Editing a minibinder against a DUF6508 domain-containing protein

A phenylalanine in a loop near the N-terminus was the most distinctive residue of the site on this target, a DUF6508 domain-containing protein from Acidiphilium. The binder was a helical miniprotein of 92 residues. All structures and outcomes here came from computer modelling, and none was measured in a lab.

Target sequence: MASNRRTPTFADAPNEDAFDASNLEERLAAIAAFLPVFENPAFTFGKLERGTRSSEIVEIPAFSTLKEAESFVRTAYEAEWVYPFSWTDWVDTDEAKRLRNDPSFLAQADERQLAKLLTASIRADRFCDGALATDYETGLLTNILRRAAALLAIHRSAT

Starting binder sequence: SVIDNAISQLRQILEDAIANQGTITDEQIKQKMKQIEEIFEEAFEKLSEEEKRELIEKARELVKQLLKQNPNLTPKVHKFLLMVGQRLGFME

Folding the sequences together gives this model.
Amino acid sequence: MASNRRTPTFADAPNEDAFDASNLEERLAAIAAFLPVFENPAFTFGKLERGTRSSEIVEIPAFSTLKEAESFVRTAYEAEWVYPFSWTDWVDTDEAKRLRNDPSFLAQADERQLAKLLTASIRADRFCDGALATDYETGLLTNILRRAAALLAIHRSAT
Amino acid sequence: SVIDNAISQLRQILEDAIANQGTITDEQIKQKMKQIEEIFEEAFEKLSEEEKRELIEKARELVKQLLKQNPNLTPKVHKFLLMVGQRLGFME
């Protein structure tokens, strides 16, 4: 059968540099719009309070913020900030470690580096409960969005 | 079923890596990854699109379960499980 339909293979990651650089202004705007949500001190990223009264999970603000956390993840996928590359290899590189651990270095990141960070955080969370929430609690996700907003301002000033 | 057989074979490969994590080599990891590739290729020849999604979902849950049950894996085997999970994500 000669089919052009994508039959995903288990064998390989796609091309390492598959990041799509089109429409970055709109895509940056999409994720940067969550910055006020992340900066709200009442916001918690996508978790149930296991060490608290269980009835609070159903009716409290944490339930409401689960919707916003889910919306952020969905937006990141739809705006292609989560993209196929070998993030399991990348997280061990000096670049990834520095981006995660040095806020001044992250403040200078380009769009591809932001996408790699988001991809690694969001994909890892599918296998390691709390990975994304931890990246929020450390401030990493908020600093990613702050950089996205700075890049967005640069794009808009060039018009 | 085809899905149950594939998941059983995948579990055996992953549990073997975990059980031998103190001595497993990079070459053995490559061979296990190749075996997993063959499991998915063979299963995908027999499955509908909906059944493929079910297999991928069950495989993802297996990887998550094993990572949760084994919080102190060596770096090499921990990465192997994440690499399996990564490749499952590319198939979605």

In the starting model, that residue, the target's Phe10, was surrounded by the binder's Met33, Ile36, Glu37 and Phe40 from helix 2 and Val84, Arg87, Leu88 and Met91 from helix 4. The binder's helix 3 lay against the target's Arg126, Phe127 and Asp129, while helix 4 also ran along the target from Pro84 to Asp92. Each mutant carried one edit to the binder and was compared with the baseline, meaning the best design up to that point.

1. With Lys52→Arg, predicted affinity stayed about level with the baseline. Neither side chain at this helix 3 position made a steady contact with the target, so exchanging one long cation for another probably mattered little. The binder's Glu41 picked up a contact with the target's Thr9, but the edit was not kept.

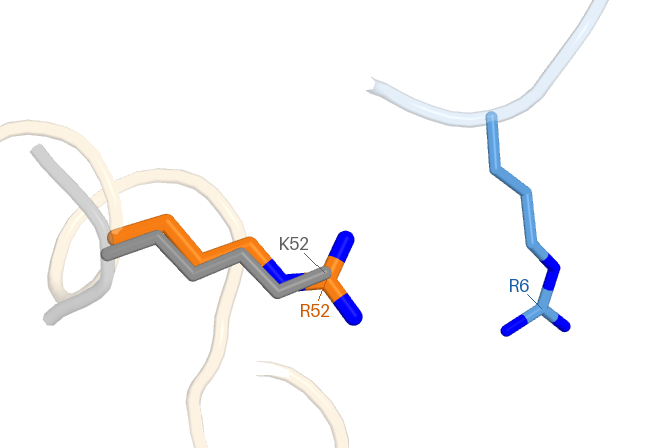
Lys52→Arg near the target's Arg6, with the old side chain in gray, the new one in orange and target residues in blue. These views use one predicted model apiece and draw its polar contacts as dashes; a bond that most other predictions lack is treated as absent in the text.

2. Next came Leu67→Arg, and the predicted verdict was a badly impaired binder. The leucine, on helix 3, had only grazed the target's Phe127. The mutant could not be placed reliably on the target, so there were no new contacts to read. A long, charged side chain was probably a poor match for this greasy spot.

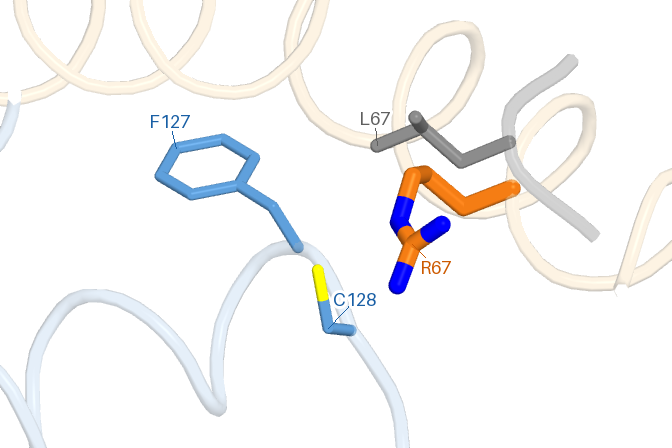
Leu67→Arg with the target's Phe127 and Cys128.

3. The outcome of Glu92→Asn was a loss in predicted binding. The binder's C-terminal glutamate had formed a salt bridge with the target's Arg126, whereas the shorter, neutral asparagine held no steady contact. The binder's Arg60 also came off the target's Phe127. Losing charge, reach or both could have been responsible.

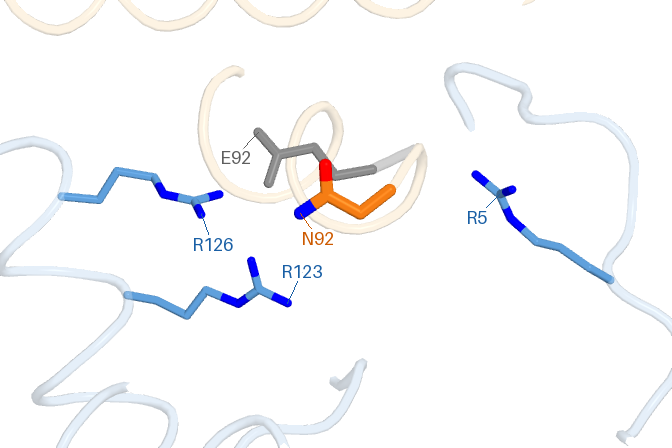
Glu92→Asn with the target's Arg5, Arg123 and Arg126.

4. When Glu92→Asp was made, modelled affinity slipped. Aspartate kept the salt bridge to the target's Arg126, so the contacts did not explain the drop. Both replacements at this position were shorter than glutamate, which suggested that reach mattered and charge alone was not enough.

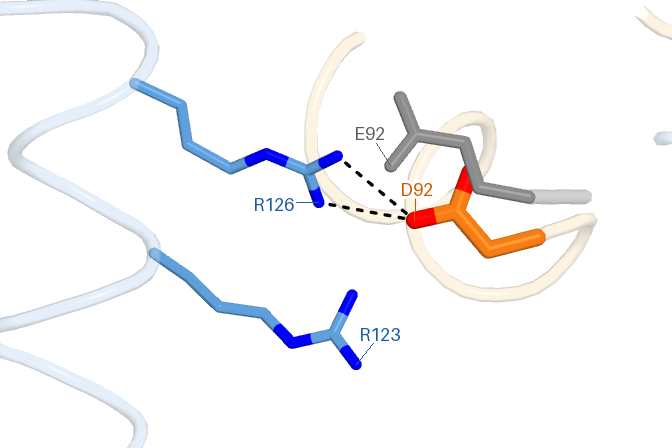
Glu92→Asp with the target's Arg123 and Arg126.

5. The predicted affinity of the Phe90→Met mutant came out far behind the baseline. On helix 4, the phenylalanine had covered the target's Asp12, Ala13, Pro14, Pro84 and Phe85. Methionine no longer reached Asp12 or Pro14. Contacts also shifted elsewhere, with the binder's Arg60 and Lys79 losing some and its Phe44 and Leu67 gaining some. A broad, rigid ring seemed to fill the space between these target loops better than a thin, flexible chain.

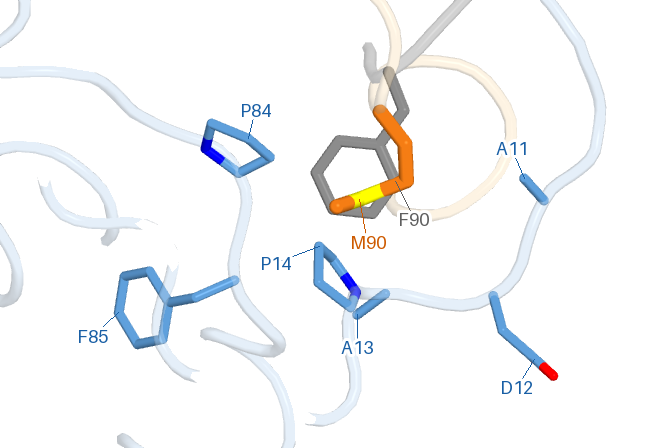
Phe90→Met with the target's Ala11, Asp12, Ala13, Pro14, Pro84 and Phe85.

6. As for Leu88→Phe, the mutant was predicted to bind far more loosely. The leucine on helix 4 had formed part of the pocket around the target's Phe10, and with phenylalanine there the modelling found no trustworthy arrangement of the complex. The larger ring may have taken up room that Phe10 needed.

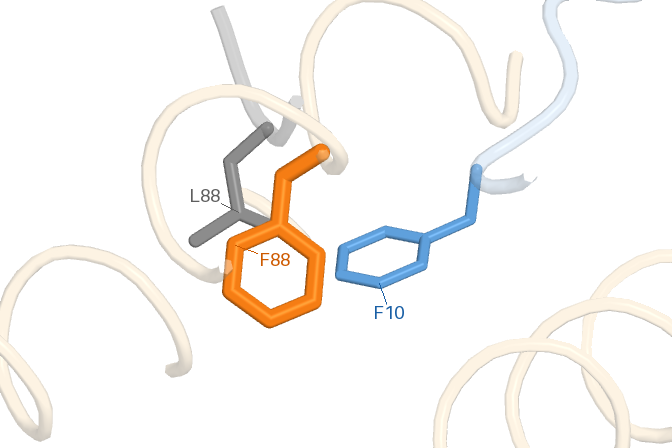
Leu88→Phe, overlaid on the earlier design's pose, with the target's Phe10.

7. With Lys79→Arg, predicted affinity fell sharply from the baseline. This helix 4 lysine had rested against the target's Asp89 and formed salt bridges with both it and the target's Asp92. The mutant's position on the target was too uncertain to interpret. Since the charge was unchanged, the broad guanidinium group may have fitted these aspartates less well than lysine's compact amine.

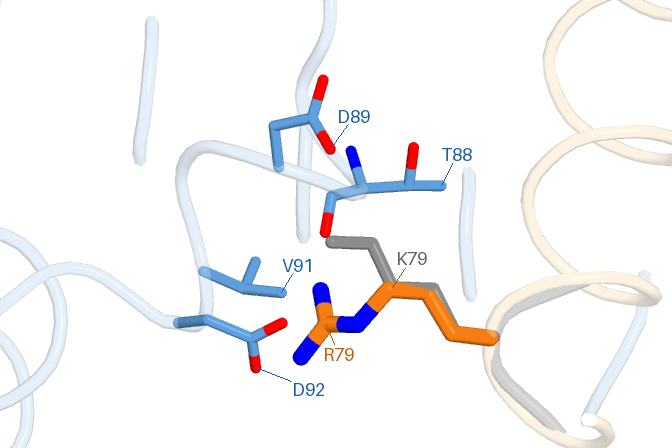
Lys79→Arg, overlaid on the earlier design's pose, with the target's Thr88, Asp89, Val91 and Asp92.

8. For Val63→Met, the computed verdict was a weaker binder. Both side chains sat against the target's Phe127 from helix 3, so the extra length gained no new partner. Elsewhere, the binder's Lys52 met the target's Thr7, and the binder's Arg87 left the target's Ala11. Valine may already have filled the available space.

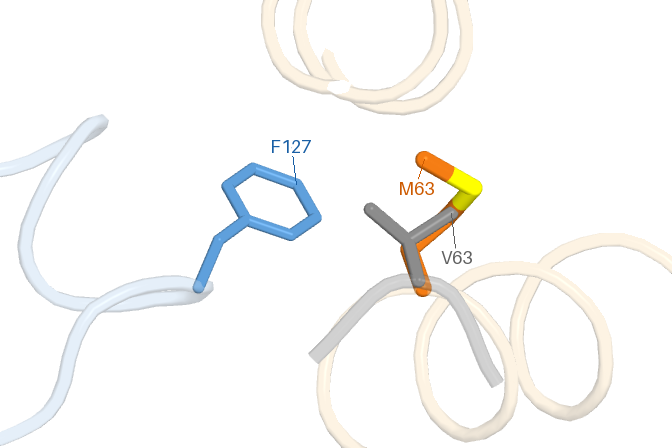
Val63→Met with the target's Phe127.

9. The outcome of Leu88→Tyr was a large loss in modelled binding. In place of leucine's contact with the target's Phe10, there was no dependable binding geometry at all. Tyrosine and phenylalanine fared alike here, which pointed to the bulk of the ring more than to the hydroxyl.

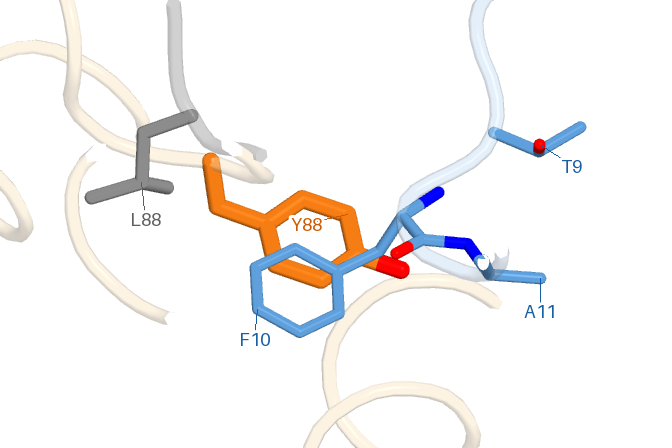
Leu88→Tyr, overlaid on the earlier design's pose, with the target's Thr9, Phe10 and Ala11.

10. When Lys64→Glu was made, predicted affinity dropped steeply. The lysine on helix 3 had done double duty, lying against the target's Phe127 and pairing its charge with the target's Asp129. The mutant did not settle convincingly on the target. Reversing the charge probably turned that attraction into repulsion.

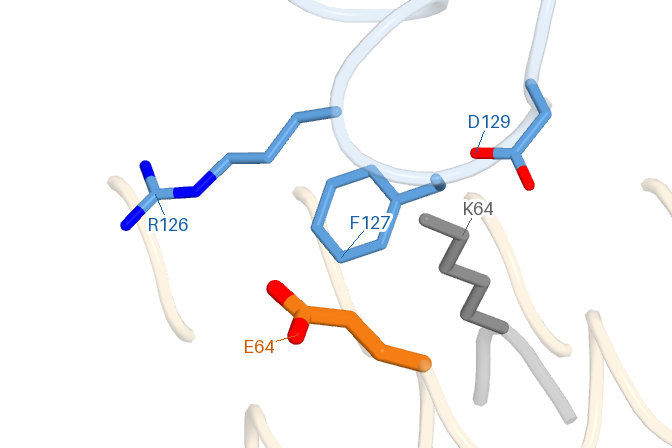
Lys64→Glu with the target's Arg126, Phe127 and Asp129.

11. The modelled affinity of the Val63→Phe mutant finished far behind the baseline. Valine had nestled against the target's Phe127, but the aromatic version gave no credible complex. Together with the smaller loss for methionine, this suggested a tight space in which added bulk was increasingly costly.

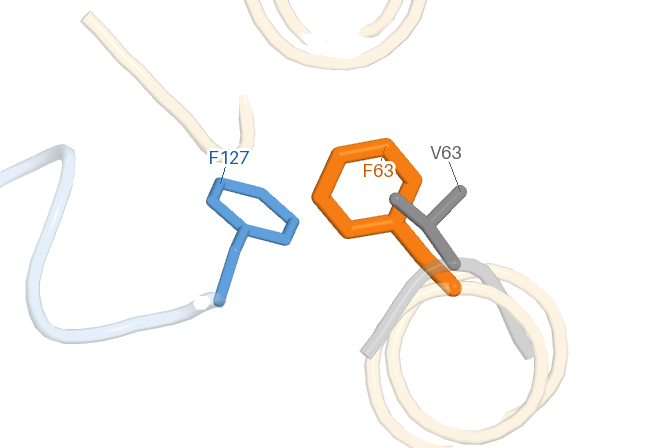
Val63→Phe, overlaid on the earlier design's pose, with the target's Phe127.

12. Leu82→Met was predicted to bind about as well as the baseline. The helix 4 leucine had only brushed the target's Thr88, Phe127 and Cys128, while methionine made firmer contact with the target's Trp87, Ala124 and Cys128. However, the binder's Lys79, Arg87 and Phe90 lost packing against the target's Asp89, Ala11 and Ala13, respectively. Gains and losses may have cancelled, and the edit was not kept.

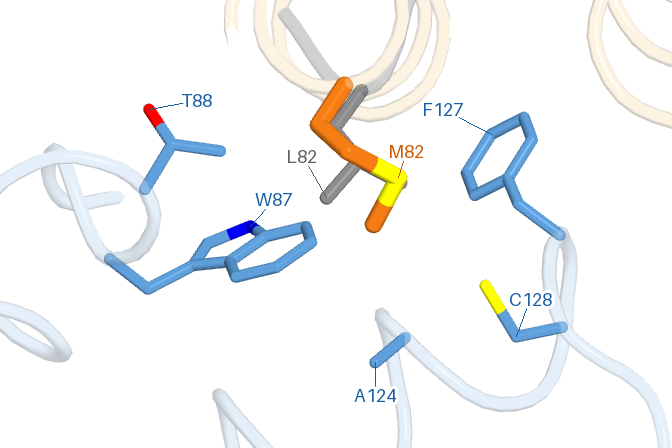
Leu82→Met with the target's Trp87, Thr88, Ala124, Phe127 and Cys128.

13. With Leu67→Ile, predicted affinity improved over the baseline. Leucine had skimmed the target's Phe127, and isoleucine lightly touched Cys128 as well. The binder's Leu82 settled against the target's Phe127 and the binder's Lys52 against the target's Thr7, while the packing lost in the previous mutant was lost here too. The contacts did not clearly explain the gain, though a branched hydrophobe may have suited a spot where arginine had not. The edit was carried forward.

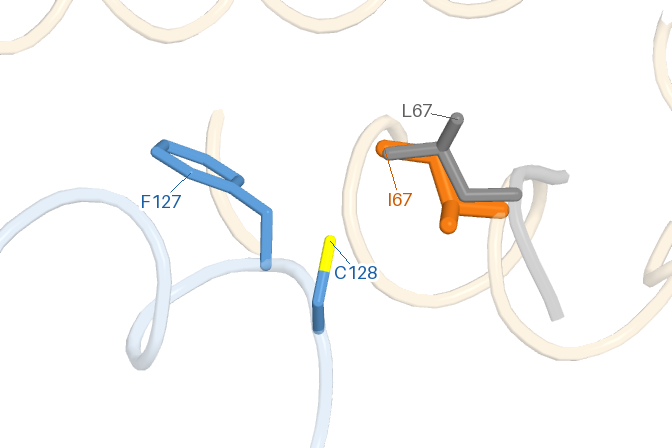
Leu67→Ile with the target's Phe127 and Cys128.

14. For Glu61→Asp, the predicted verdict was a better binder. The helix 3 glutamate had no steady partner, but the shorter aspartate formed a salt bridge with the target's Arg126. The binder's Glu57 joined it there, replacing its Glu92, and the binder's Lys68 paired with the target's Asp129. The binder's Glu49 and Lys52 let go of the target's Thr7. Better charge pairing along helix 3 probably outweighed those losses, and the edit joined Ile67 in the baseline.

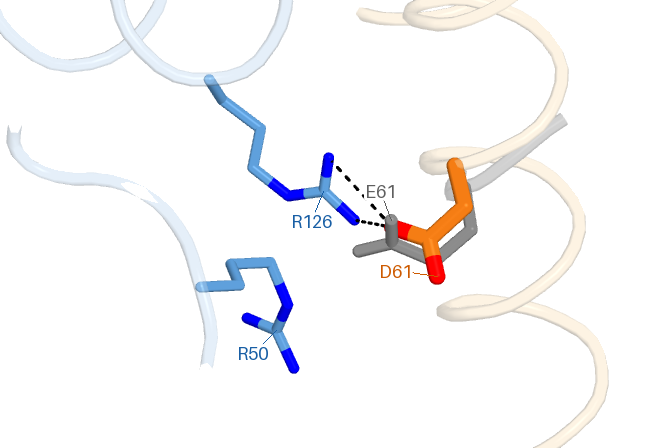
Glu61→Asp with the target's Arg50 and Arg126.

15. The outcome of Met33→Lys was a heavy loss in predicted binding. Methionine on helix 2 had pressed against the target's Phe10, which lysine hardly reached. The salt bridges from the binder's Glu57, Asp61 and Lys68 also vanished, although its Glu92 returned to the target's Arg126. A charge in the lining of this hydrophobic pocket likely unsettled the wider interface.

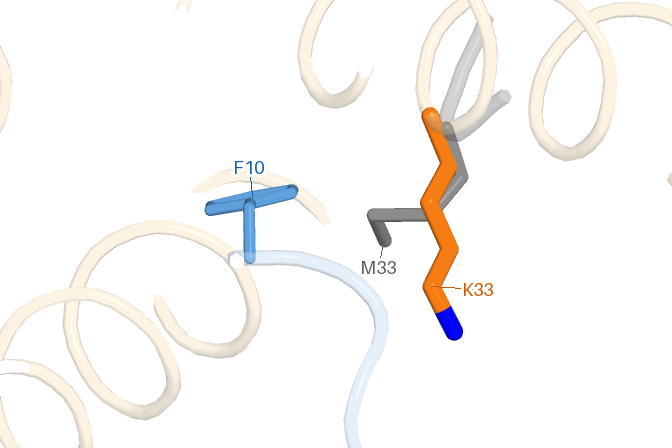
Met33→Lys with the target's Phe10.

16. When Glu41→Gly was made, modelled affinity was roughly preserved. This helix 2 glutamate had only a faint contact with the target's Ala11, and glycine had nothing steady. The binder's Phe44 gained a contact with the target's Thr9. The glutamate apparently contributed little, and the baseline stayed as it was.

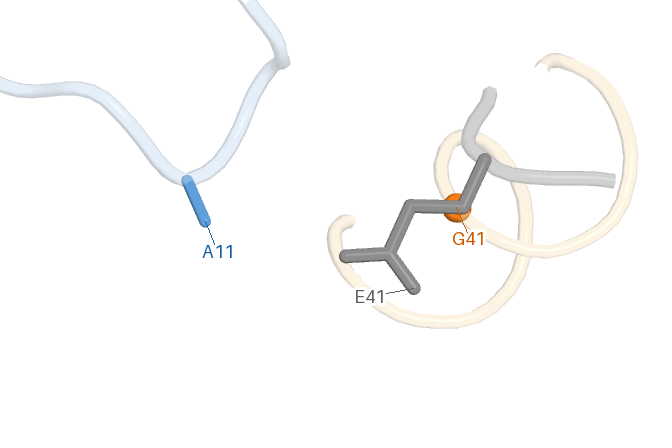
Glu41→Gly with the target's Ala11.

17. The predicted affinity of the Arg60→Ser mutant came out ahead of the baseline. The helix 3 arginine had lain against the target's Arg126 and Phe127, putting positive charge next to positive charge. Serine only grazed them, so relief from repulsion probably outweighed the lost packing. The binder's Gly85 gained a backbone hydrogen bond to the target's Arg123, and the binder's Ile67 and Arg87 closed onto the target's Cys128 and Ala11. The binder's Phe90 left the target's Pro14. The edit was carried forward.

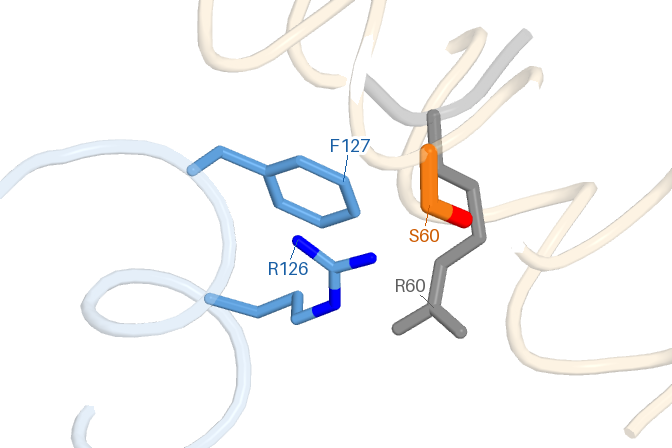
Arg60→Ser with the target's Arg126 and Phe127.

18. As for Arg87→Val, the mutant was predicted to bind more loosely. The helix 4 arginine had stretched along the target's Phe10, Ala11 and Asp12, forming a salt bridge with Asp12, whereas valine merely brushed the target's Thr9. The binder's Phe90 and Met91 gained contacts, but its Phe44, Val84 and Gly85 lost theirs with the target's Thr7, Phe10 and Arg123. Valine seemed to lack both the length and the charge this loop called for, and arginine stayed.

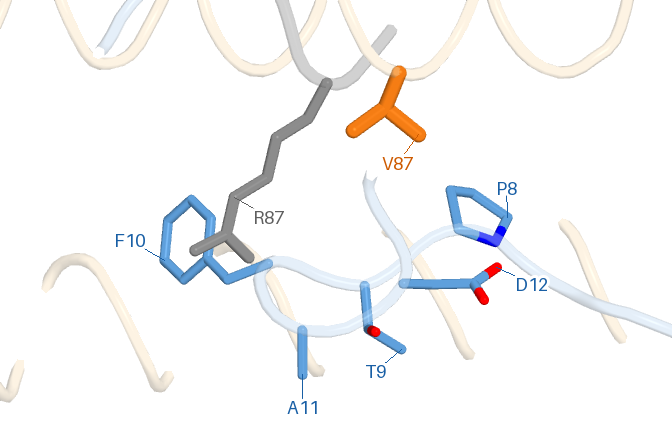
Arg87→Val with the target's Pro8, Thr9, Phe10, Ala11 and Asp12.

The best design overall combined Leu67→Ile, Glu61→Asp and Arg60→Ser, all on helix 3. It was predicted to bind far better than the starting design, with a confidently modelled interface.

Final binder sequence: SVIDNAISQLRQILEDAIANQGTITDEQIKQKMKQIEEIFEEAFEKLSEEEKRELIEKASDLVKQLIKQNPNLTPKVHKFLLMVGQRLGFME

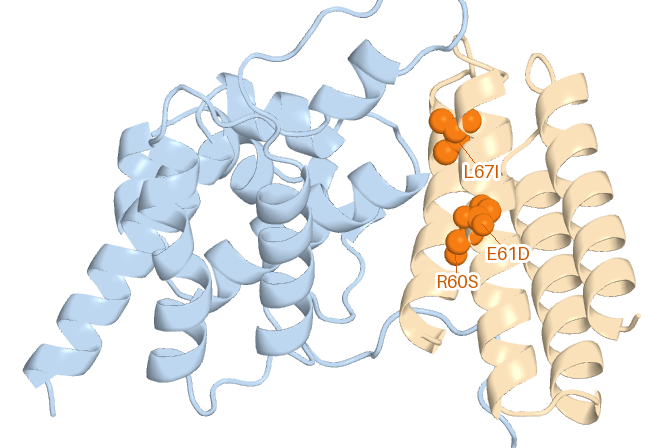
The whole final complex, with the target in pale blue, the binder in pale orange and the side chains that differ from the start as orange spheres.

For this target, the predictions favored a snug, largely hydrophobic pocket around its Phe10, lined by the binder's Met33, Ile36, Phe40, Val84, Leu88 and Met91. Along the same target loop they preferred a long cation at binder position 87 for Asp12, and an aromatic ring at position 90 spanning across to the target's Pro84 and Phe85. Near the target's Phe127 and Cys128, they favored compact branched side chains, the binder's Val63 and Ile67.

They also favored closely matched charges. The binder's Glu57 and Asp61 faced the target's Arg126, with a small neutral residue at position 60. The binder's Lys64 and Lys68 met the target's Asp129, its Lys79 met the target's Asp89 and Asp92, and its Glu92 ended up paired with the target's Arg123. The binder's Gln86 hydrogen-bonded to the target from Ser86 to Thr88, though it was never varied.

The models argued against extra bulk at binder positions 63 and 88, positive charge at 33, 60 or 67, and an acid at 64. Even the conservative Lys79→Arg and Glu92→Asp lowered predicted affinity, so shape appeared to matter along with charge.